Side-chain replacements in a nanobody directed at a sigma factor

The surface covered by the nanobody is a mostly helical stretch of a Sigma-70 family RNA polymerase sigma factor from Micromonosporaceae, where charged residues lie among small and aliphatic ones. All structures and binding effects described here are computational estimates, which only experiment could confirm.

Target sequence: MVTADAADPHSRPRFEEQQALTDLLAGLSDERREAFVVTQVLGLSYAEAAEVCECPVGTIRSRVARAREDLVTAMSHPAARVS

Starting nanobody: QVQLVESGGGLVQAGDSLRLSCAASGRTSSIQAVAWFRQAPGKEREFVAAIRLSSGSTYYADSVRGRFTISKDNAKNTVNLRMNSLKSEDTAIYYCAASFLRSRLLVRAERAYQYWGQGTQVTVSS

Structure prediction before any mutation:
């Protein structure tokens, strides 16, 4: 069997994981989702992400931080009774 | 959740034309770009064409430039790929993909696309 017939199996497990992550990200604002994906999934630096997203680096940093907070909230039951 | 469904694939002879369509449903308001990728037997999936929905800007792989045209049909809410002057080398499974990323710099990158259709087979016989 010629190995050229096979898809790259090392890339394909991320397909199922990306689909699950994409579903979790669906509740984020467009800006937070974009900033999170380009930095945390695609591996761009914050400077590169700022160029890609056409916004300041500090904005990328804050959007990523907010996206993480939103994901933690979405993945856990809100602590509505905590004061 | 966005669902993409491709249609229009089939068996044609070299020199023929085909039109592929990609219909999107679900939470489509976040989609910024739609692209076609293709995978021939034994090869890696490769970029074919993309359109940024807000600007209408289009992008093509060198191997298809001048022969393929990507366009948006707002009335039908579809993105179409018109493929002219087909060659046997165009034989592949064609995938529609959608991205919520706004970047012009990532439009050709497979990893920039979060939603994928099931693919439609295009076979070009000599």
């Amino acid at each position: 069997m010629v190995t050229a017939d096979a898809a790259d199996p090392h890339s394909r497990p991320r397909f199922e994981e990306q689909q699950a992550l994409t579903d979790l990200l669906a509740g984020l604002s467009d800006e937070r989702r974009e900033a999170f994906v380009v930095t945390q999934v695609l591996g761009l630096s914050y400077a590169e992400a700022a160029e890609v997203c056409e916004c300041p680096v500090g904005t990328i940093r804050s959007r990523v931080a907010r996206a993480r907070e939103d994901l933690v909230t979405a993945m856990s039951h809100p602590a509505a009774r905590v004061s | 959740q966005v669902q993409l469904v491709e249609s229009g694939g089939g068996l044609v002879q070299a020199g023929d034309s085909l039109r592929l369509s990609c219909a999107a449903s679900g939470r489509t308001s976040s989609i910024q770009a739609v692209a076609w990728f293709r995978q021939a037997p034994g090869k890696e999936r490769e970029f074919v064409a993309a359109i940024r929905l807000s600007s209408g800007s289009t992008y093509y792989a060198d191997s298809v430039r001048g022969r393929f045209t990507i366009s948006k049909d707002n009335a039908k809410n579809t993105v179409n790929l018109r493929m002219n002057s087909l060659k046997s080398e165009d034989t592949a499974i064609y995938y529609c993909a959608a991205s919520f990323l706004r970047s012009r710099l990532l439009v050709r990158a497979e990893r920039a696309y979060q939603y994928w259709g099931q693919g439609t087979q295009v076979t070009v016989s000599s």

Residues are numbered sequentially along each chain, without an antibody numbering scheme. The starting design binds in the model mainly through its third complementarity-determining loop, CDR3, which lies across target Arg33, Glu34, Val37, Val38 and Val52, with a small contribution from CDR1. Every replacement is in the nanobody, and each variant is compared with the template, the best design up to that point.

(1) The CDR3 pair p.Phe100Leu + p.Arg111Val is predicted to impair binding severely. In the template, Phe100 rests on target Arg33 and Val37, while Arg111 grazes target Leu42. The variant has no reliable modelled placement, so the effects of losing the ring and the charge cannot be separated.

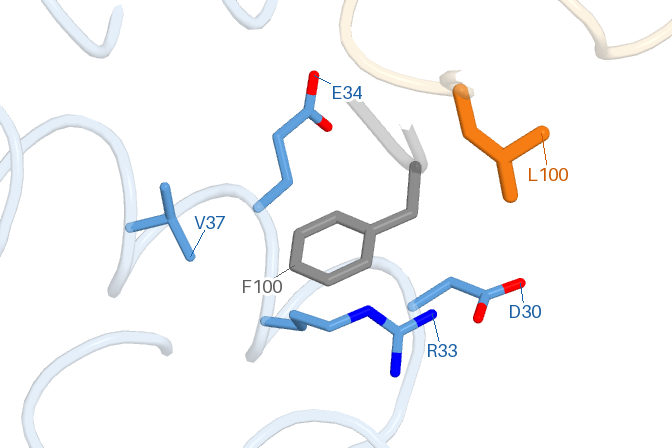
The p.Phe100Leu site near target Asp30, Arg33, Glu34 and Val37, with the old side chain gray, the new one orange and target residues blue. In every panel, a dashed line is a polar contact in that particular model; the text counts only contacts that most of the models share.

(2) With p.Ser103Arg in CDR3, predicted binding is much weaker. The small serine sits against target Val52, whereas the arginine variant cannot be positioned with confidence. A long, charged side chain may be hard to accommodate there.

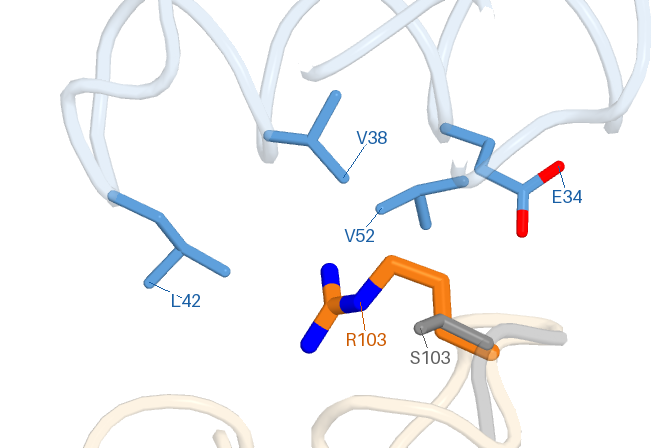
The p.Ser103Arg site with target Glu34, Val38, Leu42 and Val52.

(3) On its own, p.Phe100Trp scores below the template. The phenylalanine contacts with target Arg33 and Val37 give way to an uncertain pose. Since tryptophan is also aromatic, ring size or shape probably matters.

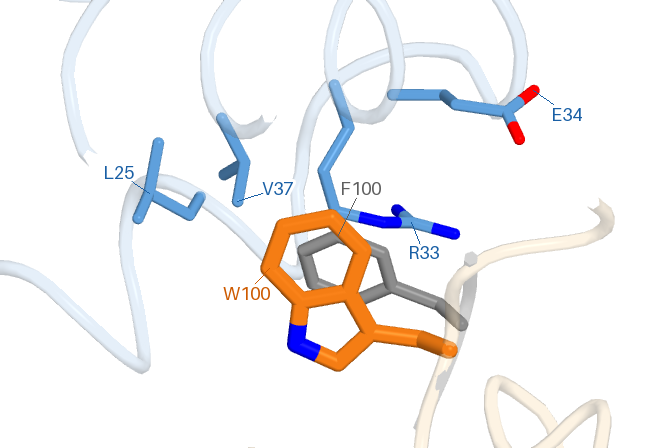
The p.Phe100Trp site with target Leu25, Arg33, Glu34 and Val37.

(4) The CDR1 replacement p.Gln32Lys is predicted to improve binding and is carried forward. Gln32 has no stable partner, but in a shifted pose the lysine lies against target Asp30 and forms a salt bridge with it. This attraction apparently outweighs the nearby positive charge of target Arg33.

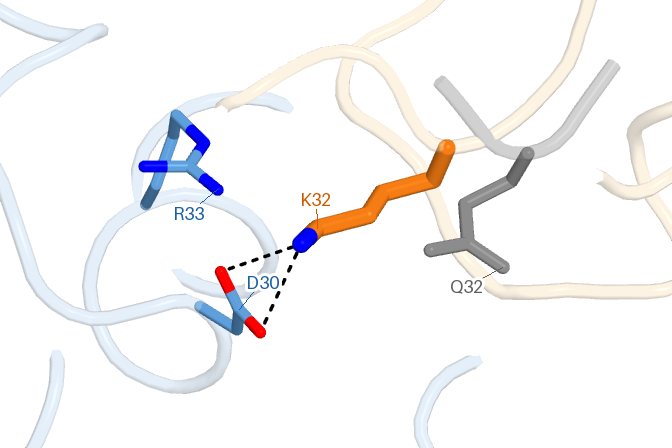
The p.Gln32Lys site with target Asp30 and Arg33.

(5) Predicted binding is essentially unchanged by p.Ser103Gln, which is not retained. Ser103 now makes a backbone hydrogen bond to target Glu34 and another bond to the backbone of target Val52. Glutamine instead packs against both residues, the pose moves, and the backbone of nanobody Phe100 bonds to target Arg33. The gains and losses seem to cancel.

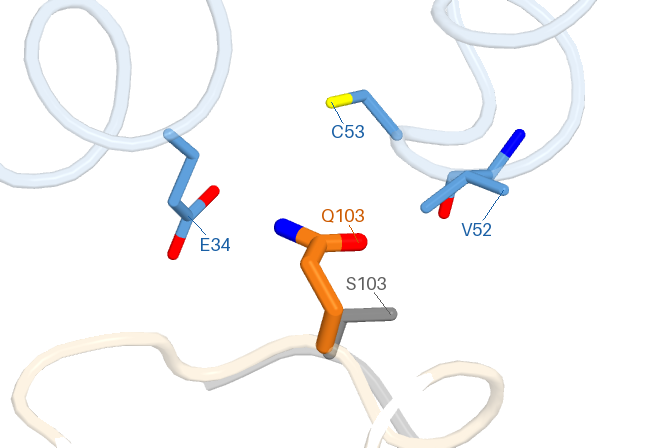
The p.Ser103Gln site, superposed, with target Glu34, Val52 and Cys53.

(6) Taken alone, p.Arg111Val comes out behind in the prediction. Both side chains lie against target Leu42, so the contacts do not explain the difference, although arginine's reach or polar tip may matter.

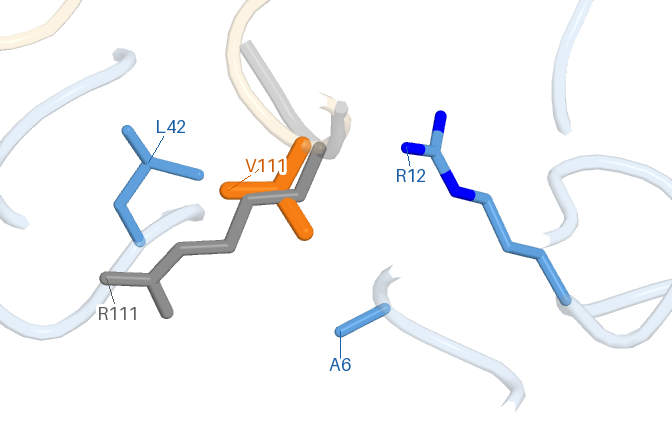
The p.Arg111Val site, superposed, with target Ala6, Arg12 and Leu42.

(7) In CDR1, p.Arg27Trp comes out ahead in the prediction and joins the template. Arg27 touches target Ala26, whereas tryptophan has no persistent target contact, and nanobody Ser103 also loses its bond to the target Val52 backbone. The contacts leave this gain unexplained.

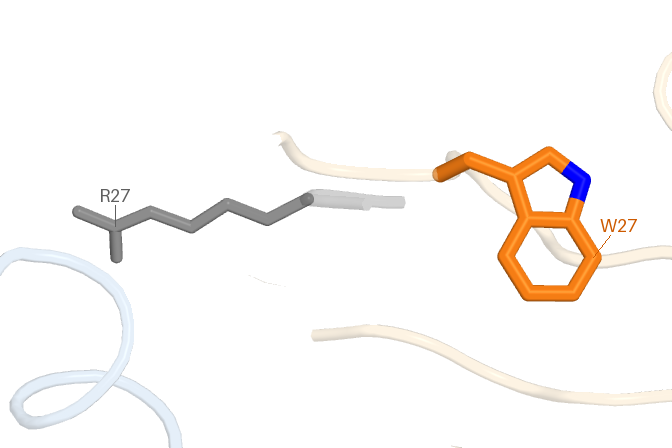
The p.Arg27Trp site, superposed, with no target residue near enough to be drawn.

(8) The replacement p.Ser103Phe is expected to hurt binding. The serine's backbone bond to target Glu34 is exchanged for ring contacts with Glu34, Val38, Val52 and Cys53. Nanobody Gln1 and Phe100 also gain contacts, but Ser30 leaves target Ala26 and Lys32 no longer packs against target Asp30. The bulky ring may be accommodated at the expense of CDR1.

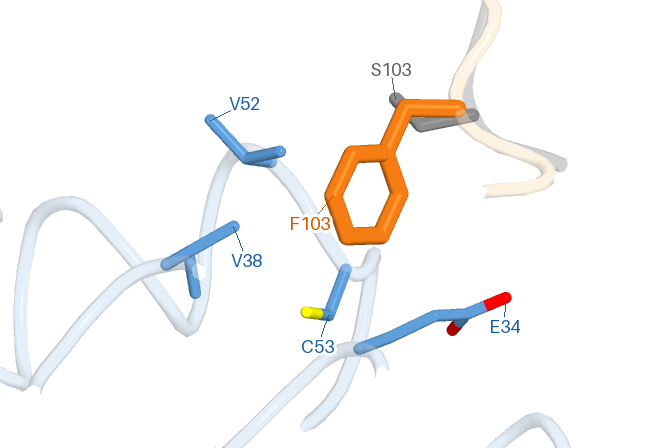
The p.Ser103Phe site, superposed, with target Glu34, Val38, Val52 and Cys53.

(9) Predicted binding is weaker with p.Ser30Asp in CDR1. Where serine rests on target Ala26, aspartate forms a salt bridge with target Arg33 but also approaches the like charge of target Asp30. Nanobody Lys32 loses its packing on that aspartate, and Leu101 loses target Val38. The new ion pair evidently does not compensate for the disturbance.

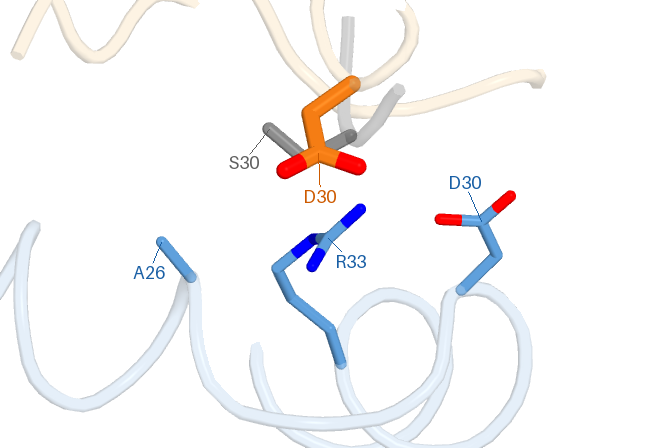
The p.Ser30Asp site with target Ala26, Asp30 and Arg33.

(10) The combination p.Ser30Phe + p.Tyr115Asn scores far below the template. Phe30 keeps the serine's contact with target Ala26 and adds Arg33, while in CDR3 Asn115 only brushes target Gln18 and Thr22, having lost the tyrosine's packing on Thr22. The pose shifts and nanobody Phe100 leaves target Ala26. Either replacement could be responsible.

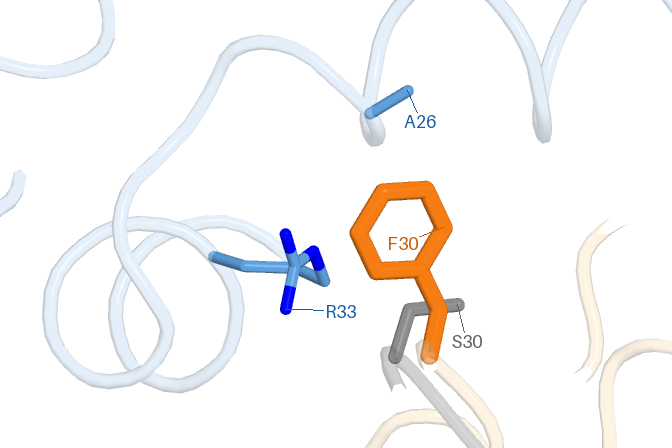
The p.Ser30Phe site, superposed, with target Ala26 and Arg33.

(11) A large loss of binding is predicted for p.Lys32Gln + p.Ser103Ala. The salt bridge to target Asp30 becomes a neutral hydrogen bond, and nanobody Ser30 leaves target Ala26. Ala103 preserves the backbone bond to target Glu34 and touches Val52. Variant 4 makes the missing lysine a plausible cause, although the alanine may contribute.

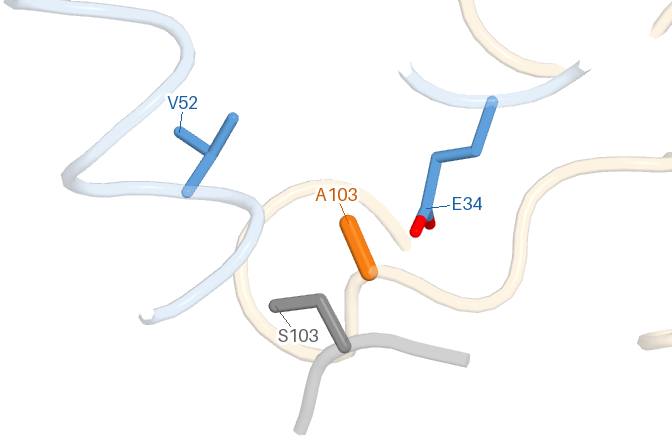
The p.Ser103Ala site with target Glu34 and Val52.

(12) With p.Phe100Glu + p.Arg111Trp, the design falls far behind in the prediction. In this template, Phe100 covers target Thr22, Leu25, Ala26 and Arg33, and Arg111 lies on target Leu42. The variant yields no dependable pose, so neither the new charge nor the new bulk can be singled out.

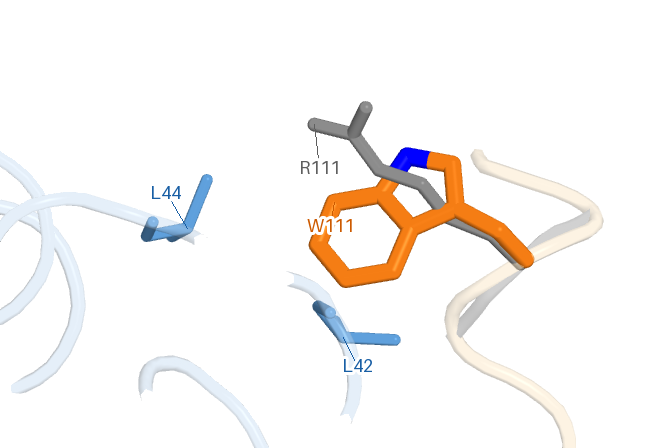
The p.Arg111Trp site, laid onto the template's pose, with target Leu42 and Leu44.

(13) The pair p.Arg52Ile + p.Ser103Gln is expected to help binding, and both replacements enter the template. Nanobody position 52, in CDR2, has no lasting target contact before or after. Gln103 trades the serine's backbone bond for a side-chain hydrogen bond to target Glu34 and packs against Glu34 and Val52. Nanobody Leu101 and Leu106 reach target Leu42, while Arg102 gives up contacts with target Asp30, Glu31 and Glu34. Glutamine alone was neutral on an earlier template, so the gain can be assigned only to the pair.

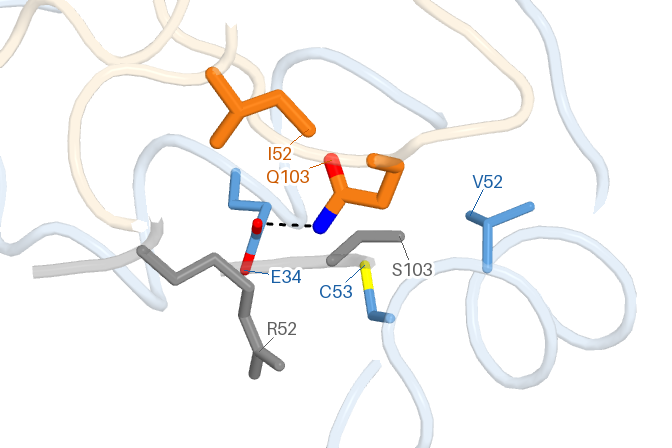
The p.Ser103Gln and p.Arg52Ile sites with target Glu34, Val52 and Cys53.

(14) Predicted binding is far weaker with p.Ser30Asp + p.Arg111His. The new aspartate touches target Arg33 as well as Ala26, but without a salt bridge. Arg111 now both packs on target Leu42 and hydrogen-bonds to its backbone, whereas the shorter histidine scarcely reaches it. Nanobody Leu106 also loses Leu42, and Phe100 loses target Ala26. Both changes may contribute.

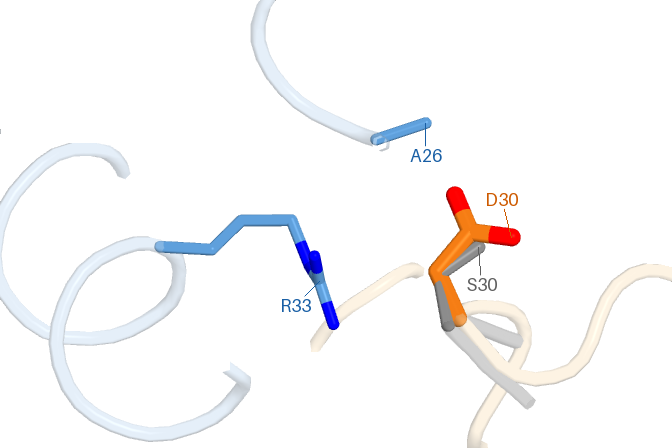
The p.Ser30Asp site with target Ala26 and Arg33.

(15) Together, p.Lys32Arg + p.Tyr115Thr are predicted to impair binding greatly. Arg32 keeps the salt bridge to target Asp30 but not the lysine's packing, and Thr115 lacks the tyrosine's contact with target Thr22. Nanobody Leu101 also leaves target Leu42. As in variant 10, a large loss accompanies removal of Tyr115, although neither variant isolates it.

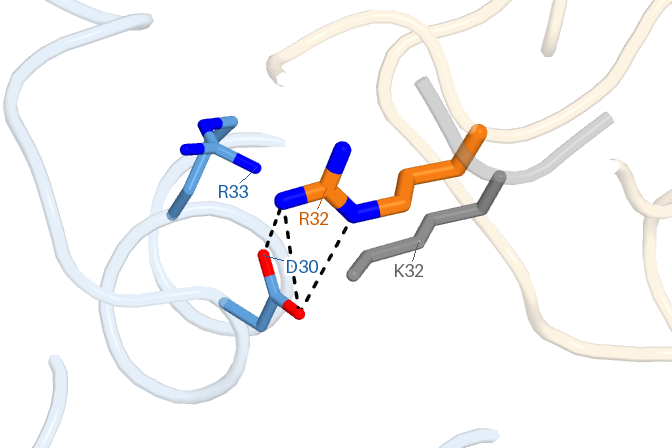
The p.Lys32Arg site with target Asp30 and Arg33.

(16) The variant p.Ser29Tyr + p.Leu106Met scores below the template. Position 29 in CDR1 remains marginal, with serine skimming target Asp30 and Arg33 and tyrosine only Asp30. In CDR3, Met106 lies on target Val52 instead of Leu42, which nanobody Leu101 also loses. Reduced nonpolar cover of Leu42 is a possible cause.

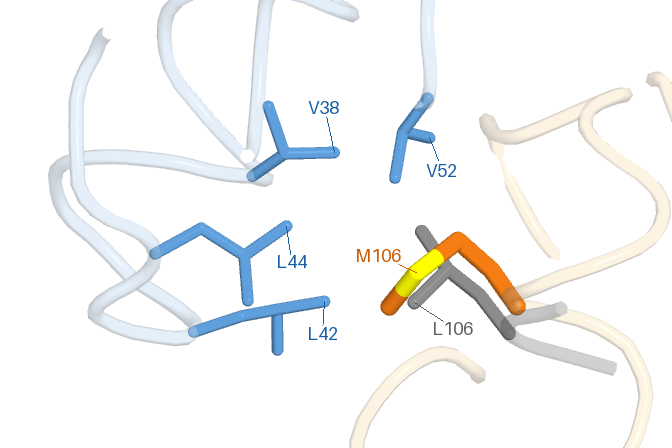
The p.Leu106Met site with target Val38, Leu42, Leu44 and Val52.

(17) The CDR3 pair p.Phe100Trp + p.Gln114Glu is expected to hurt binding. The larger ring keeps target Thr22, Leu25 and Arg33 but exchanges Ala26 for Val37. Glu114 loses the glutamine's contact with target Thr22 and only grazes Val37. Nanobody Arg102 gains a salt bridge to target Glu31, yet Leu101 and Leu106 both leave target Leu42. The result agrees with variant 3, though the glutamate may share the cost.

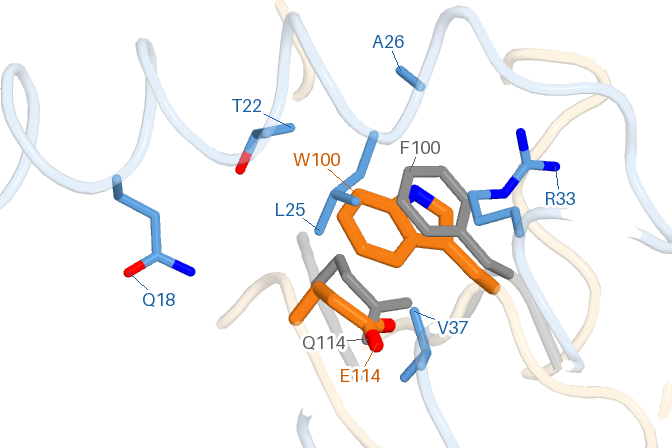
The p.Phe100Trp and p.Gln114Glu sites with target Gln18, Thr22, Leu25, Ala26, Arg33 and Val37.

(18) With p.Arg111Ile, the design comes out behind in the prediction. Isoleucine still packs against target Leu42, but its side chain cannot supply the arginine's hydrogen bond to the backbone. Together with variant 6, this suggests that nonpolar contact alone is insufficient here.

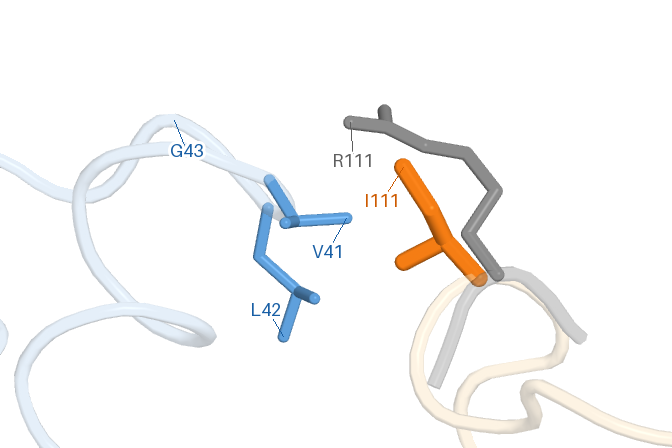
The p.Arg111Ile site with target Val41, Leu42 and Gly43.

(19) By itself, p.Phe100Glu makes predicted binding much weaker. Glutamate keeps only target Arg33, abandoning Thr22, Leu25 and Ala26. Nanobody Leu101 loses target Leu42, and a new salt bridge from Arg102 to target Glu31 does not make up the deficit. Despite its arginine, this patch appears to need a nonpolar ring more than a countercharge.

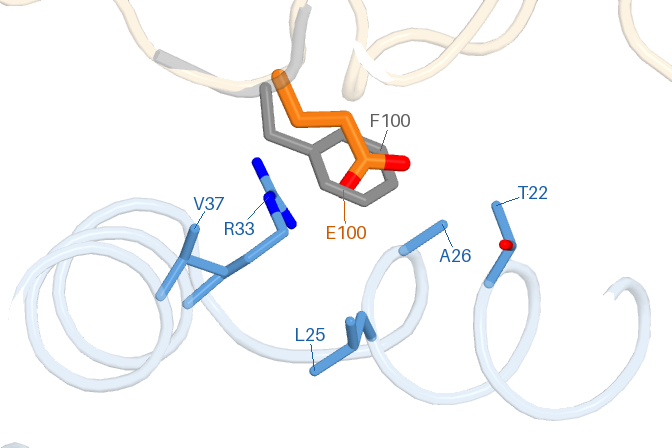
The p.Phe100Glu site with target Thr22, Leu25, Ala26, Arg33 and Val37.

The best design overall is variant 13, which carries p.Arg27Trp + p.Gln32Lys + p.Arg52Ile + p.Ser103Gln. Its predicted binding is much stronger than that of the starting nanobody, and its interface is modelled with confidence.

Final nanobody: QVQLVESGGGLVQAGDSLRLSCAASGWTSSIKAVAWFRQAPGKEREFVAAIILSSGSTYYADSVRGRFTISKDNAKNTVNLRMNSLKSEDTAIYYCAASFLRQRLLVRAERAYQYWGQGTQVTVSS

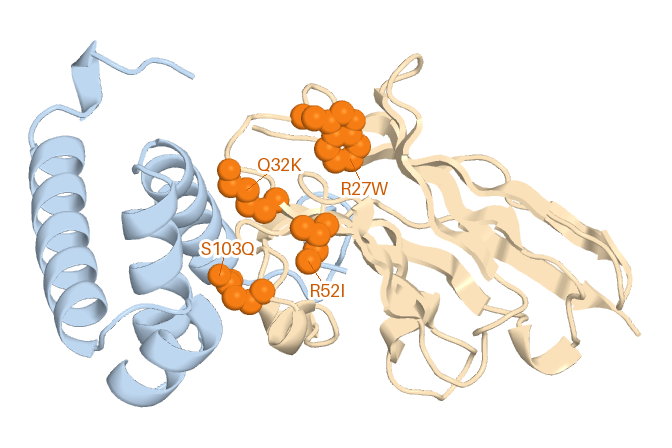
The whole final complex, with the target pale blue, the nanobody pale orange and the side chains that differ from the start as orange spheres.

The predictions favor a binder that covers two largely nonpolar patches of this target and pairs with its acidic residues. On the first patch, target Thr22, Leu25, Ala26 and Arg33 take phenylalanine at nanobody position 100, with a small serine at 30 on Ala26 and Gln114 and Tyr115 on Thr22. On the second, nanobody Leu101 spans target Val37, Val38 and Leu42, while Leu106 and Arg111 also meet Leu42, the arginine bonding to its backbone. Target Asp30 favors lysine at 32, and target Glu34 is met by Arg102 and a medium-sized, neutral glutamine at 103. Trp27 and Ile52 belong to the favored design without any steady target contact.

Single replacements argue against tryptophan or glutamate at 100, arginine or phenylalanine at 103, valine or isoleucine at 111, and aspartate at 30. Replacing Leu106, Gln114 or Tyr115 is disfavored less certainly, since each is changed only as part of a pair. In these predictions, an added salt bridge or ring contact tends not to pay when existing packing elsewhere is lost.